Substitutions in a nanobody against the toxin RelE

The target was the addiction module toxin RelE from Candidatus Woykebacteria: MKIFVDSRIESFLDKLTSVEKARLRRYRKLLEEYGLFLPEPYLKKLGKDLWELRPGNVRILFTGKKDKIIFAHAFY

The starting nanobody, numbered sequentially along its chain, was: QVQLQESGGGLVQAGSSLRLACAATGSIYRILISGWYRQAPGKQRGMVAIILSNGRTAYADSVKGRFTISRDNAKNTVYLQMNSLKPEDTATYYCHALILLDPDNPDDFEPYWGQGTQVTVSS

Structure prediction before any mutation:
């Protein structure tokens, strides 16, 4: 699956520590490989077409269709 | 250190069955995801079947209804029952596992691959 990042959250992601960025990179690879099959605690379904990736203390809300994942919000 | 060892490949005629097994050994805390990928000459490696620790499964469309993935948690072994084999199933089959190495650190996971086992289906 391909991951697209909404430009509105890029500044938050850019401000992550190097440890947080490395962890996010590892979690992104899991999501690319396994998609929505990825289990908790790495991925949580929040509702219809809404999921949360959970790398450490960072939370990333995303939506997904077929081959595309869109990171829409990021927060602590 | 973790090792994945495949067995059960071979040369069979179309319509036959084979059962692949993949045993995981070493310092294994928890297998999060395991399964089988395959690669035919000139093609990219693709998912065949995967299974979660909770028993959920996923299959490639080309094998649904013919292949069944299962596992034995006590033996850390995953199986692929391949029925109604076709020549297009000919490939090197790779065991794959995502393994959690430390229960207190969910980030301490690593992917592992077996060395591959050949399945050849003659017409």

All structures and binding outcomes here were computed, and none was checked by experiment.

1. The I33K/I50T candidate was predicted to bind far worse than the starting design, our first template. In the binder, I33 of CDR1 had rested against target Y34 and P39, and I50 of CDR2 against target F37. The candidate had no reliable placement. Charged and polar side chains probably suited this hydrophobic patch poorly, though neither substitution was tested alone.

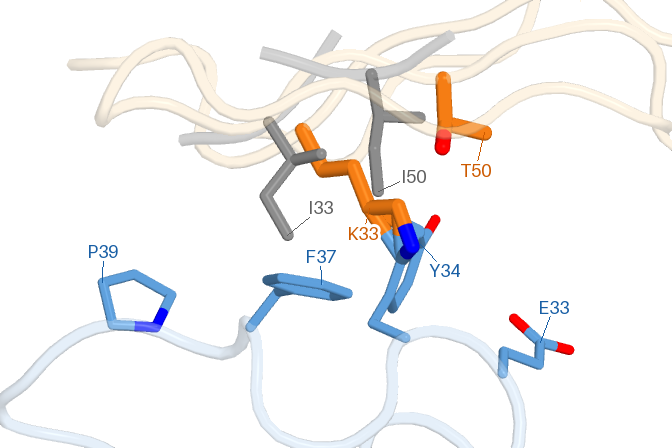
I33K/I50T is shown near target Y34, F37 and P39, with old side chains gray, new ones orange and target residues blue. Here and below, any dashes link polar atoms that lie close in one sampled model; the text follows the consensus of the predictions, so the two can differ.

2. D107V was computed to be strongly unfavorable. Binder D107, in CDR3, had formed a salt bridge with target R23, a hydrogen bond to target Y27 and a backbone hydrogen bond to target R26. Valine offered neither charge nor side-chain hydrogen bonding, which may explain why no convincing complex emerged.

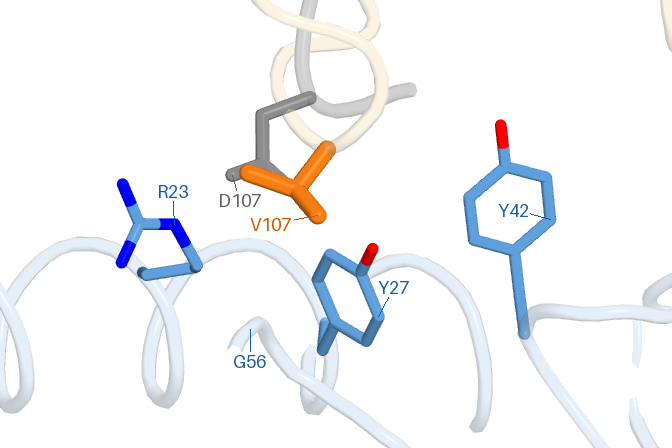
D107V is shown with target R23, Y27 and Y42.

3. Adding D107W to the binder was expected to make binding much weaker. Tryptophan offered a broad ring to lay against target R23 and Y27, yet the pose became uncertain. Extra surface apparently could not replace a small, negatively charged group beside the arginine.

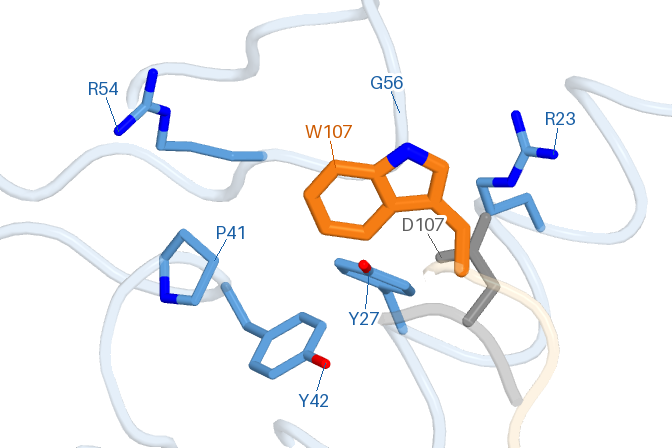
D107W is shown among target R23, Y27, Y42 and R54.

4. The F109E candidate was dropped, with far worse predicted binding. The ring of binder F109, in CDR3, had nestled among target R26, Y27, L30 and Y42. Glutamate might have paired with the arginine, but no dependable pose appeared. Putting a charge in place of that ring probably cost too much packing.

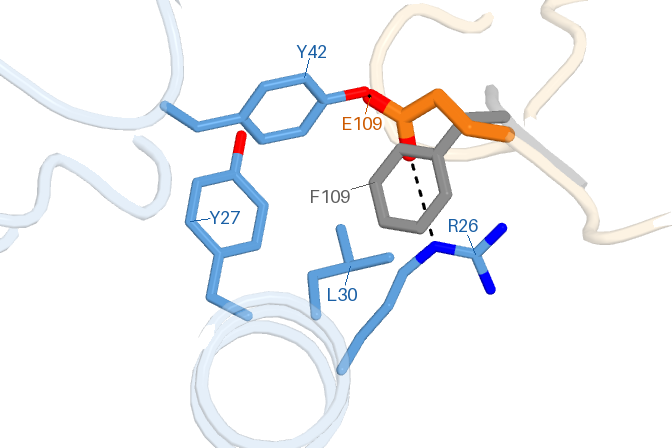
F109E is shown with target R26, Y27, L30 and Y42.

5. L32V/L98Y/F109I was modelled as highly unfavorable. Binder L32 had touched target Y42, while binder L98 lay against target L30 and Y34. The substitutions shortened the first, enlarged the second and removed the ring at binder position 109. The model could not settle on a complex, suggesting that shape mattered even among largely hydrophobic residues.

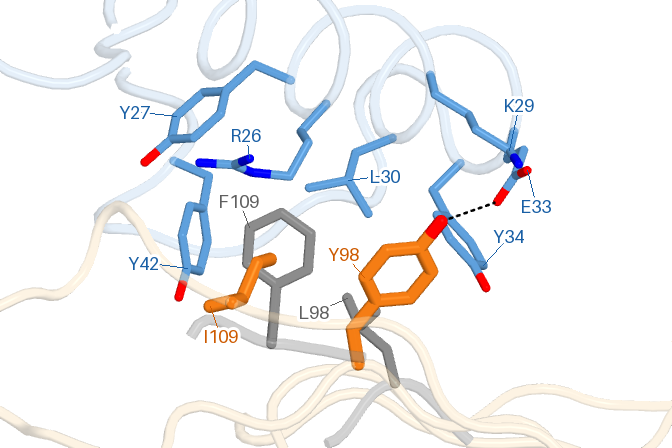
F109I and L98Y are shown with target R26, L30, Y34 and Y42.

6. Introducing D107R/F109S was predicted to weaken binding greatly. The binder now brought a positive charge to the site beside target R23, and only a small serine to the space between target L30 and Y42. Repulsion and lost packing were both plausible, but there was no trustworthy pose in which to check them.

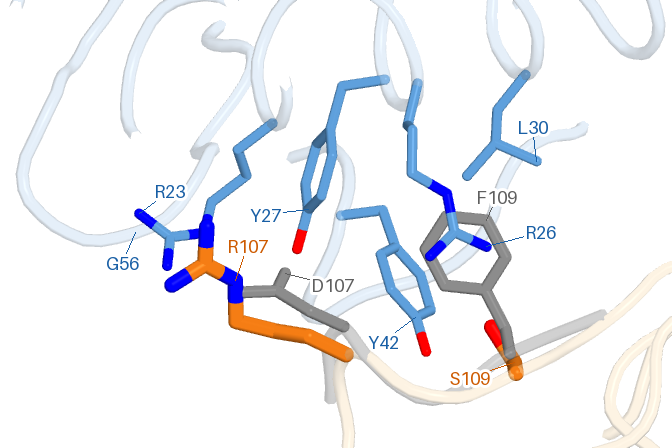
D107R/F109S is laid onto the template's pose, beside target R23, R26, Y27 and Y42.

7. The I33G/L98F candidate bound worse in the prediction. Binder F98 reached target K29 and E33 as well as L30 and Y34, while binder G33 traded side-chain packing for a backbone hydrogen bond to target Y34. Binder S34, I50 and L52 also gained contacts with that tyrosine. However, I50 left target F37, L52 left target P39, and binder H96 lost its hydrogen bond to target Y34. The new contacts seemingly did not repay those losses.

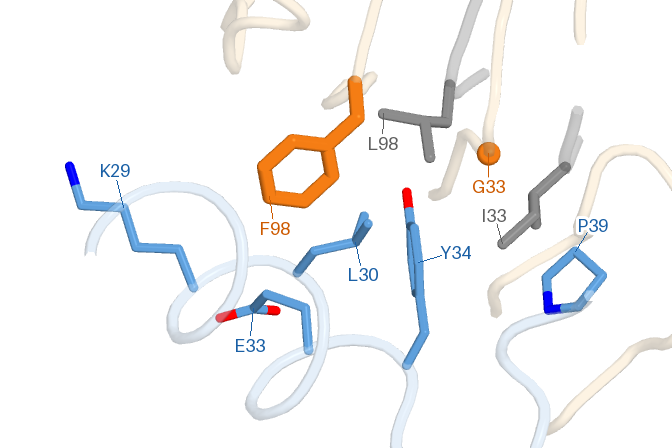
I33G/L98F is shown with target K29, L30, E33, Y34 and P39.

8. A58N/F109Y was computed to be favorable, and this candidate became the template. Binder N58, in CDR2, lay against target F37 as alanine had. Binder Y109 kept the backbone hydrogen bond to target R26 and the packing with R26, L30 and Y42, though no longer with Y27. Binder E110 lost its salt bridge to target R26. Tyrosine preserved most of the aromatic fit, but the contacts did not explain the gain or show which substitution supplied it.

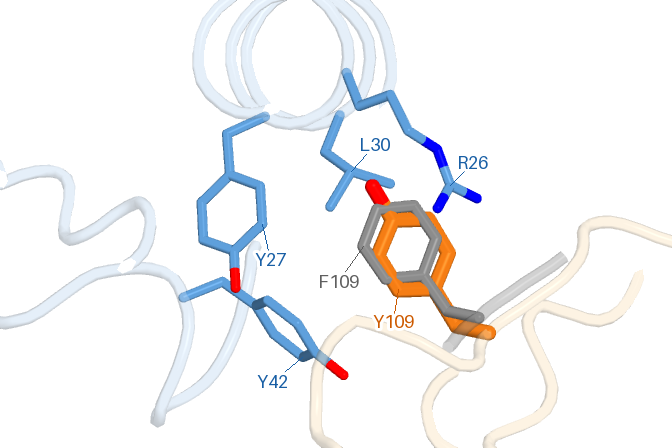
F109Y is shown with target R26, Y27, L30 and Y42.

9. Adding H96R/D107W/E110D to the new template was expected to make binding much weaker. In CDR3, H96 had packed against and hydrogen-bonded to target Y34, whereas E110 now only grazed target R26. No reliable pose remained. D107W had been damaging alone and may have sufficed here, leaving the other substitutions hard to judge.

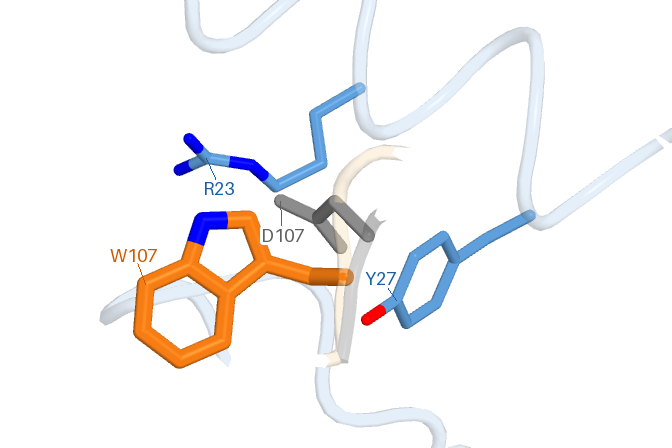
D107W is shown beside target R23 and Y27.

10. The Y109F/E110Y candidate was predicted to bind far worse. Binder F109 regained contact with target Y27, and binder Y110 merely brushed target R26. Nearby, binder P106 stopped packing against target Y42, as did binder D107 against target Y27. A subtle shift of CDR3 may have contributed. Since phenylalanine had served in the starting design, the loss could not simply be assigned to the missing hydroxyl.

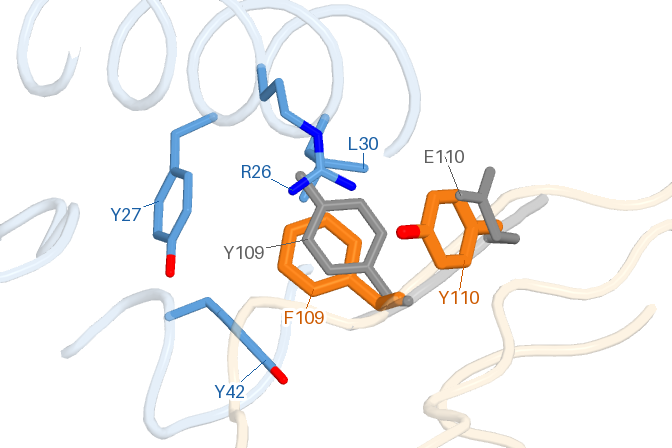
Y109F/E110Y is shown with target R26, Y27, L30 and Y42.

11. H96N/Y109W came out strongly unfavorable in the model. Asparagine removed the binder ring that had met target Y34, and tryptophan needed more room among target R26, L30 and Y42. Either could have spoiled the fit, and the resulting pose was too uncertain to tell.

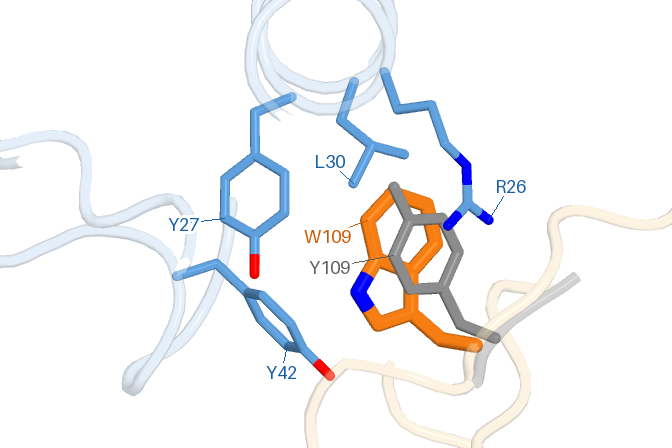
Y109W is shown among target R26, Y27, L30 and Y42.

12. Adding T57A was predicted to tighten binding, and it joined A58N/F109Y in the template. This CDR2 residue only skimmed target F37, both before and after, so direct contacts did not account for the improvement. The smaller side chain may have helped the loop position its neighbors, binder R56 and N58, against that ring.

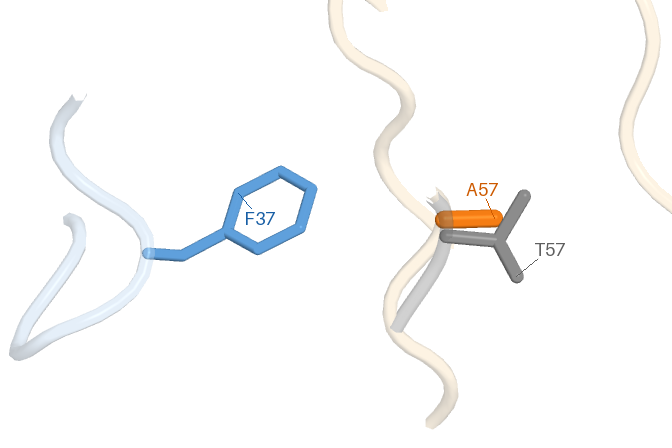
T57A is shown beside target F37.

13. The R56L/D107N/Y109N candidate had far worse predicted binding. Binder R56 had leaned on target F37, a role leucine might conceivably have filled. The asparagines, however, removed both the charge facing target R23 and the ring facing target L30 and Y42. These were plausible reasons why no credible complex formed, although their effects could not be separated.

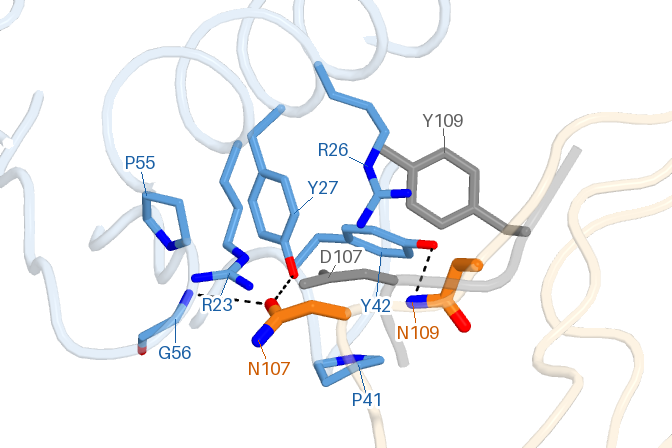
D107N and Y109N are shown with target R23, R26, Y27 and Y42.

14. L32M/I51W/Y109D was computed to be very unfavorable. Methionine altered the CDR1 residue touching target Y42, and tryptophan added bulk at a CDR2 position that had hardly reached target F37. The binder could no longer be placed with confidence. Aspartate at binder position 109 echoed the earlier glutamate, making it a likely contributor.

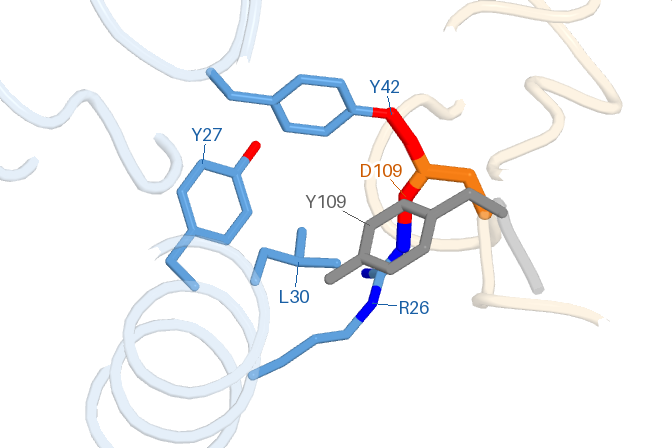
Y109D is shown with target R26, Y27, L30 and Y42.

15. Introducing S34F/L101F/P111L was expected to make binding tighter, and all three substitutions entered the template. Binder positions 34, in CDR1, and 101, in CDR3, had no consistent target contact before or after. Binder L111 gained a light touch on target L30 and Y34, and binder P106 began packing against target P41. The loops may have been better supported, but no single substitution could be credited.

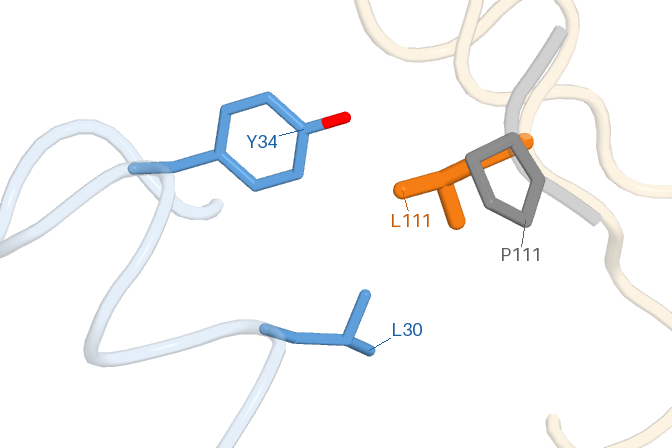
P111L is shown near target L30 and Y34.

16. The L98V/L100V/Y109R candidate was discarded, with much poorer predicted binding. In the template, L98 lay against target Y34, L100 grazed target Y42, and Y109 now made a side-chain hydrogen bond to target R26 alongside the backbone one. The valines shortened the binder's reach, and arginine brought like charge toward R26. Both effects may have contributed to the lack of a dependable pose.

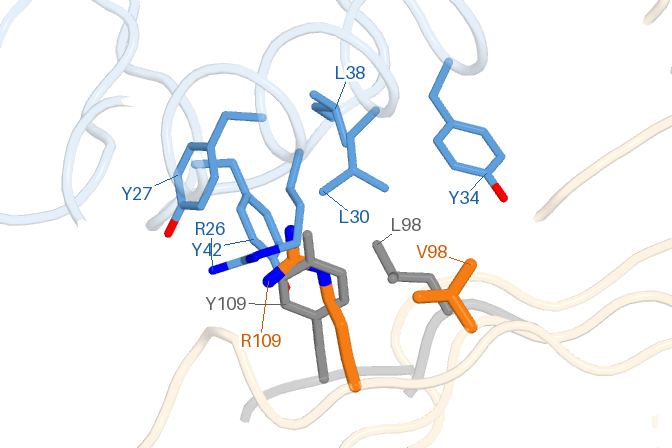
Y109R and L98V are shown with target R26, L30, Y34 and Y42.

17. Y29F/R30K had essentially no predicted effect, so the template stayed unchanged. Neither CDR1 position held a lasting contact with the target in either form. Conservative substitutions away from the contact surface presumably left little to gain or lose.

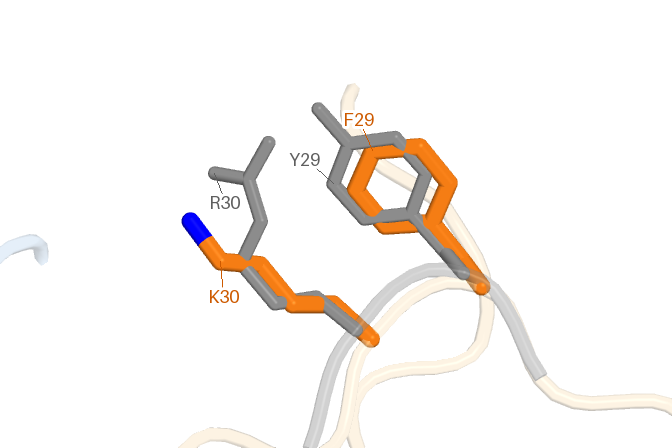
Y29F/R30K is shown, with no target residue near enough to draw.

18. Adding L32V/L52W was predicted to make binding much weaker. Binder L52 had fitted against target F37 and P39, where tryptophan may have been too large, while valine at binder position 32 may have fallen short of target Y42. No convincing pose emerged, and the cause remained unresolved.

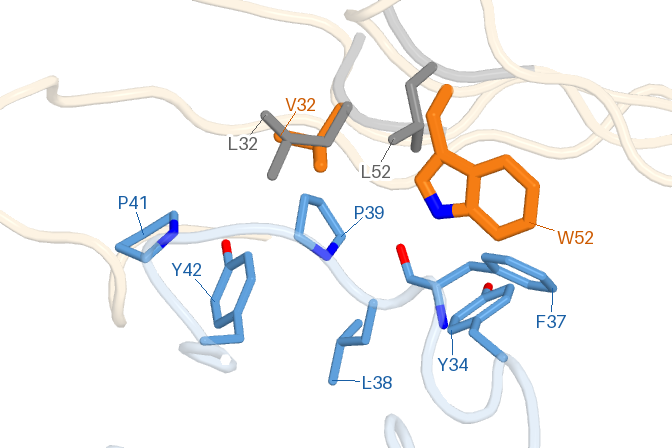
L32V/L52W is shown with target Y34, F37, P39 and Y42.

The best design was candidate 15, carrying S34F/T57A/A58N/L101F/F109Y/P111L. It was predicted to bind far better than the starting nanobody, with a confidently modelled interface.

Its sequence was: QVQLQESGGGLVQAGSSLRLACAATGSIYRILIFGWYRQAPGKQRGMVAIILSNGRANYADSVKGRFTISRDNAKNTVYLQMNSLKPEDTATYYCHALILFDPDNPDDYELYWGQGTQVTVSS

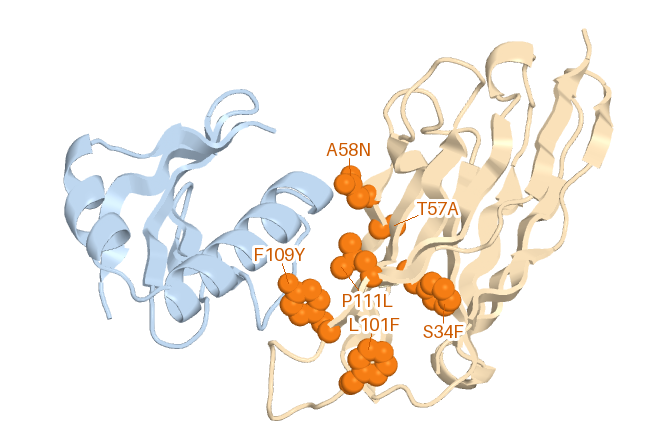
The final complex is shown with the target pale blue, the binder pale orange and side chains that differ from the start as orange spheres.

So what did RelE want from a binder? In CDR3, the predictions favored aspartate at 107, pairing with target R23 and hydrogen-bonding to Y27. They also favored an aromatic ring at binder position 109, tyrosine in the best design, against target R26, L30 and Y42. Single substitutions gave the clearest evidence for these two positions.

Around them, the favored designs kept a close, mostly hydrophobic fit. Binder I33, H96 and L98 met target Y34; binder I50, L52, R56 and N58 surrounded target F37; and binder L32 and P106 engaged target Y42. Framework Y37 of the binder hydrogen-bonded to target E33. Predicted gains also came at or beyond the edge of this surface, from T57A alone and from S34F/L101F/P111L together.

The predictions argued against removing the binder's negative charge at 107 or replacing its ring at 109 with a charged or small side chain. With less certainty, because those substitutions came in groups, they also disfavored polar residues at binder positions 33 and 50, replacing H96, and resizing the leucines at 32, 52 and 98.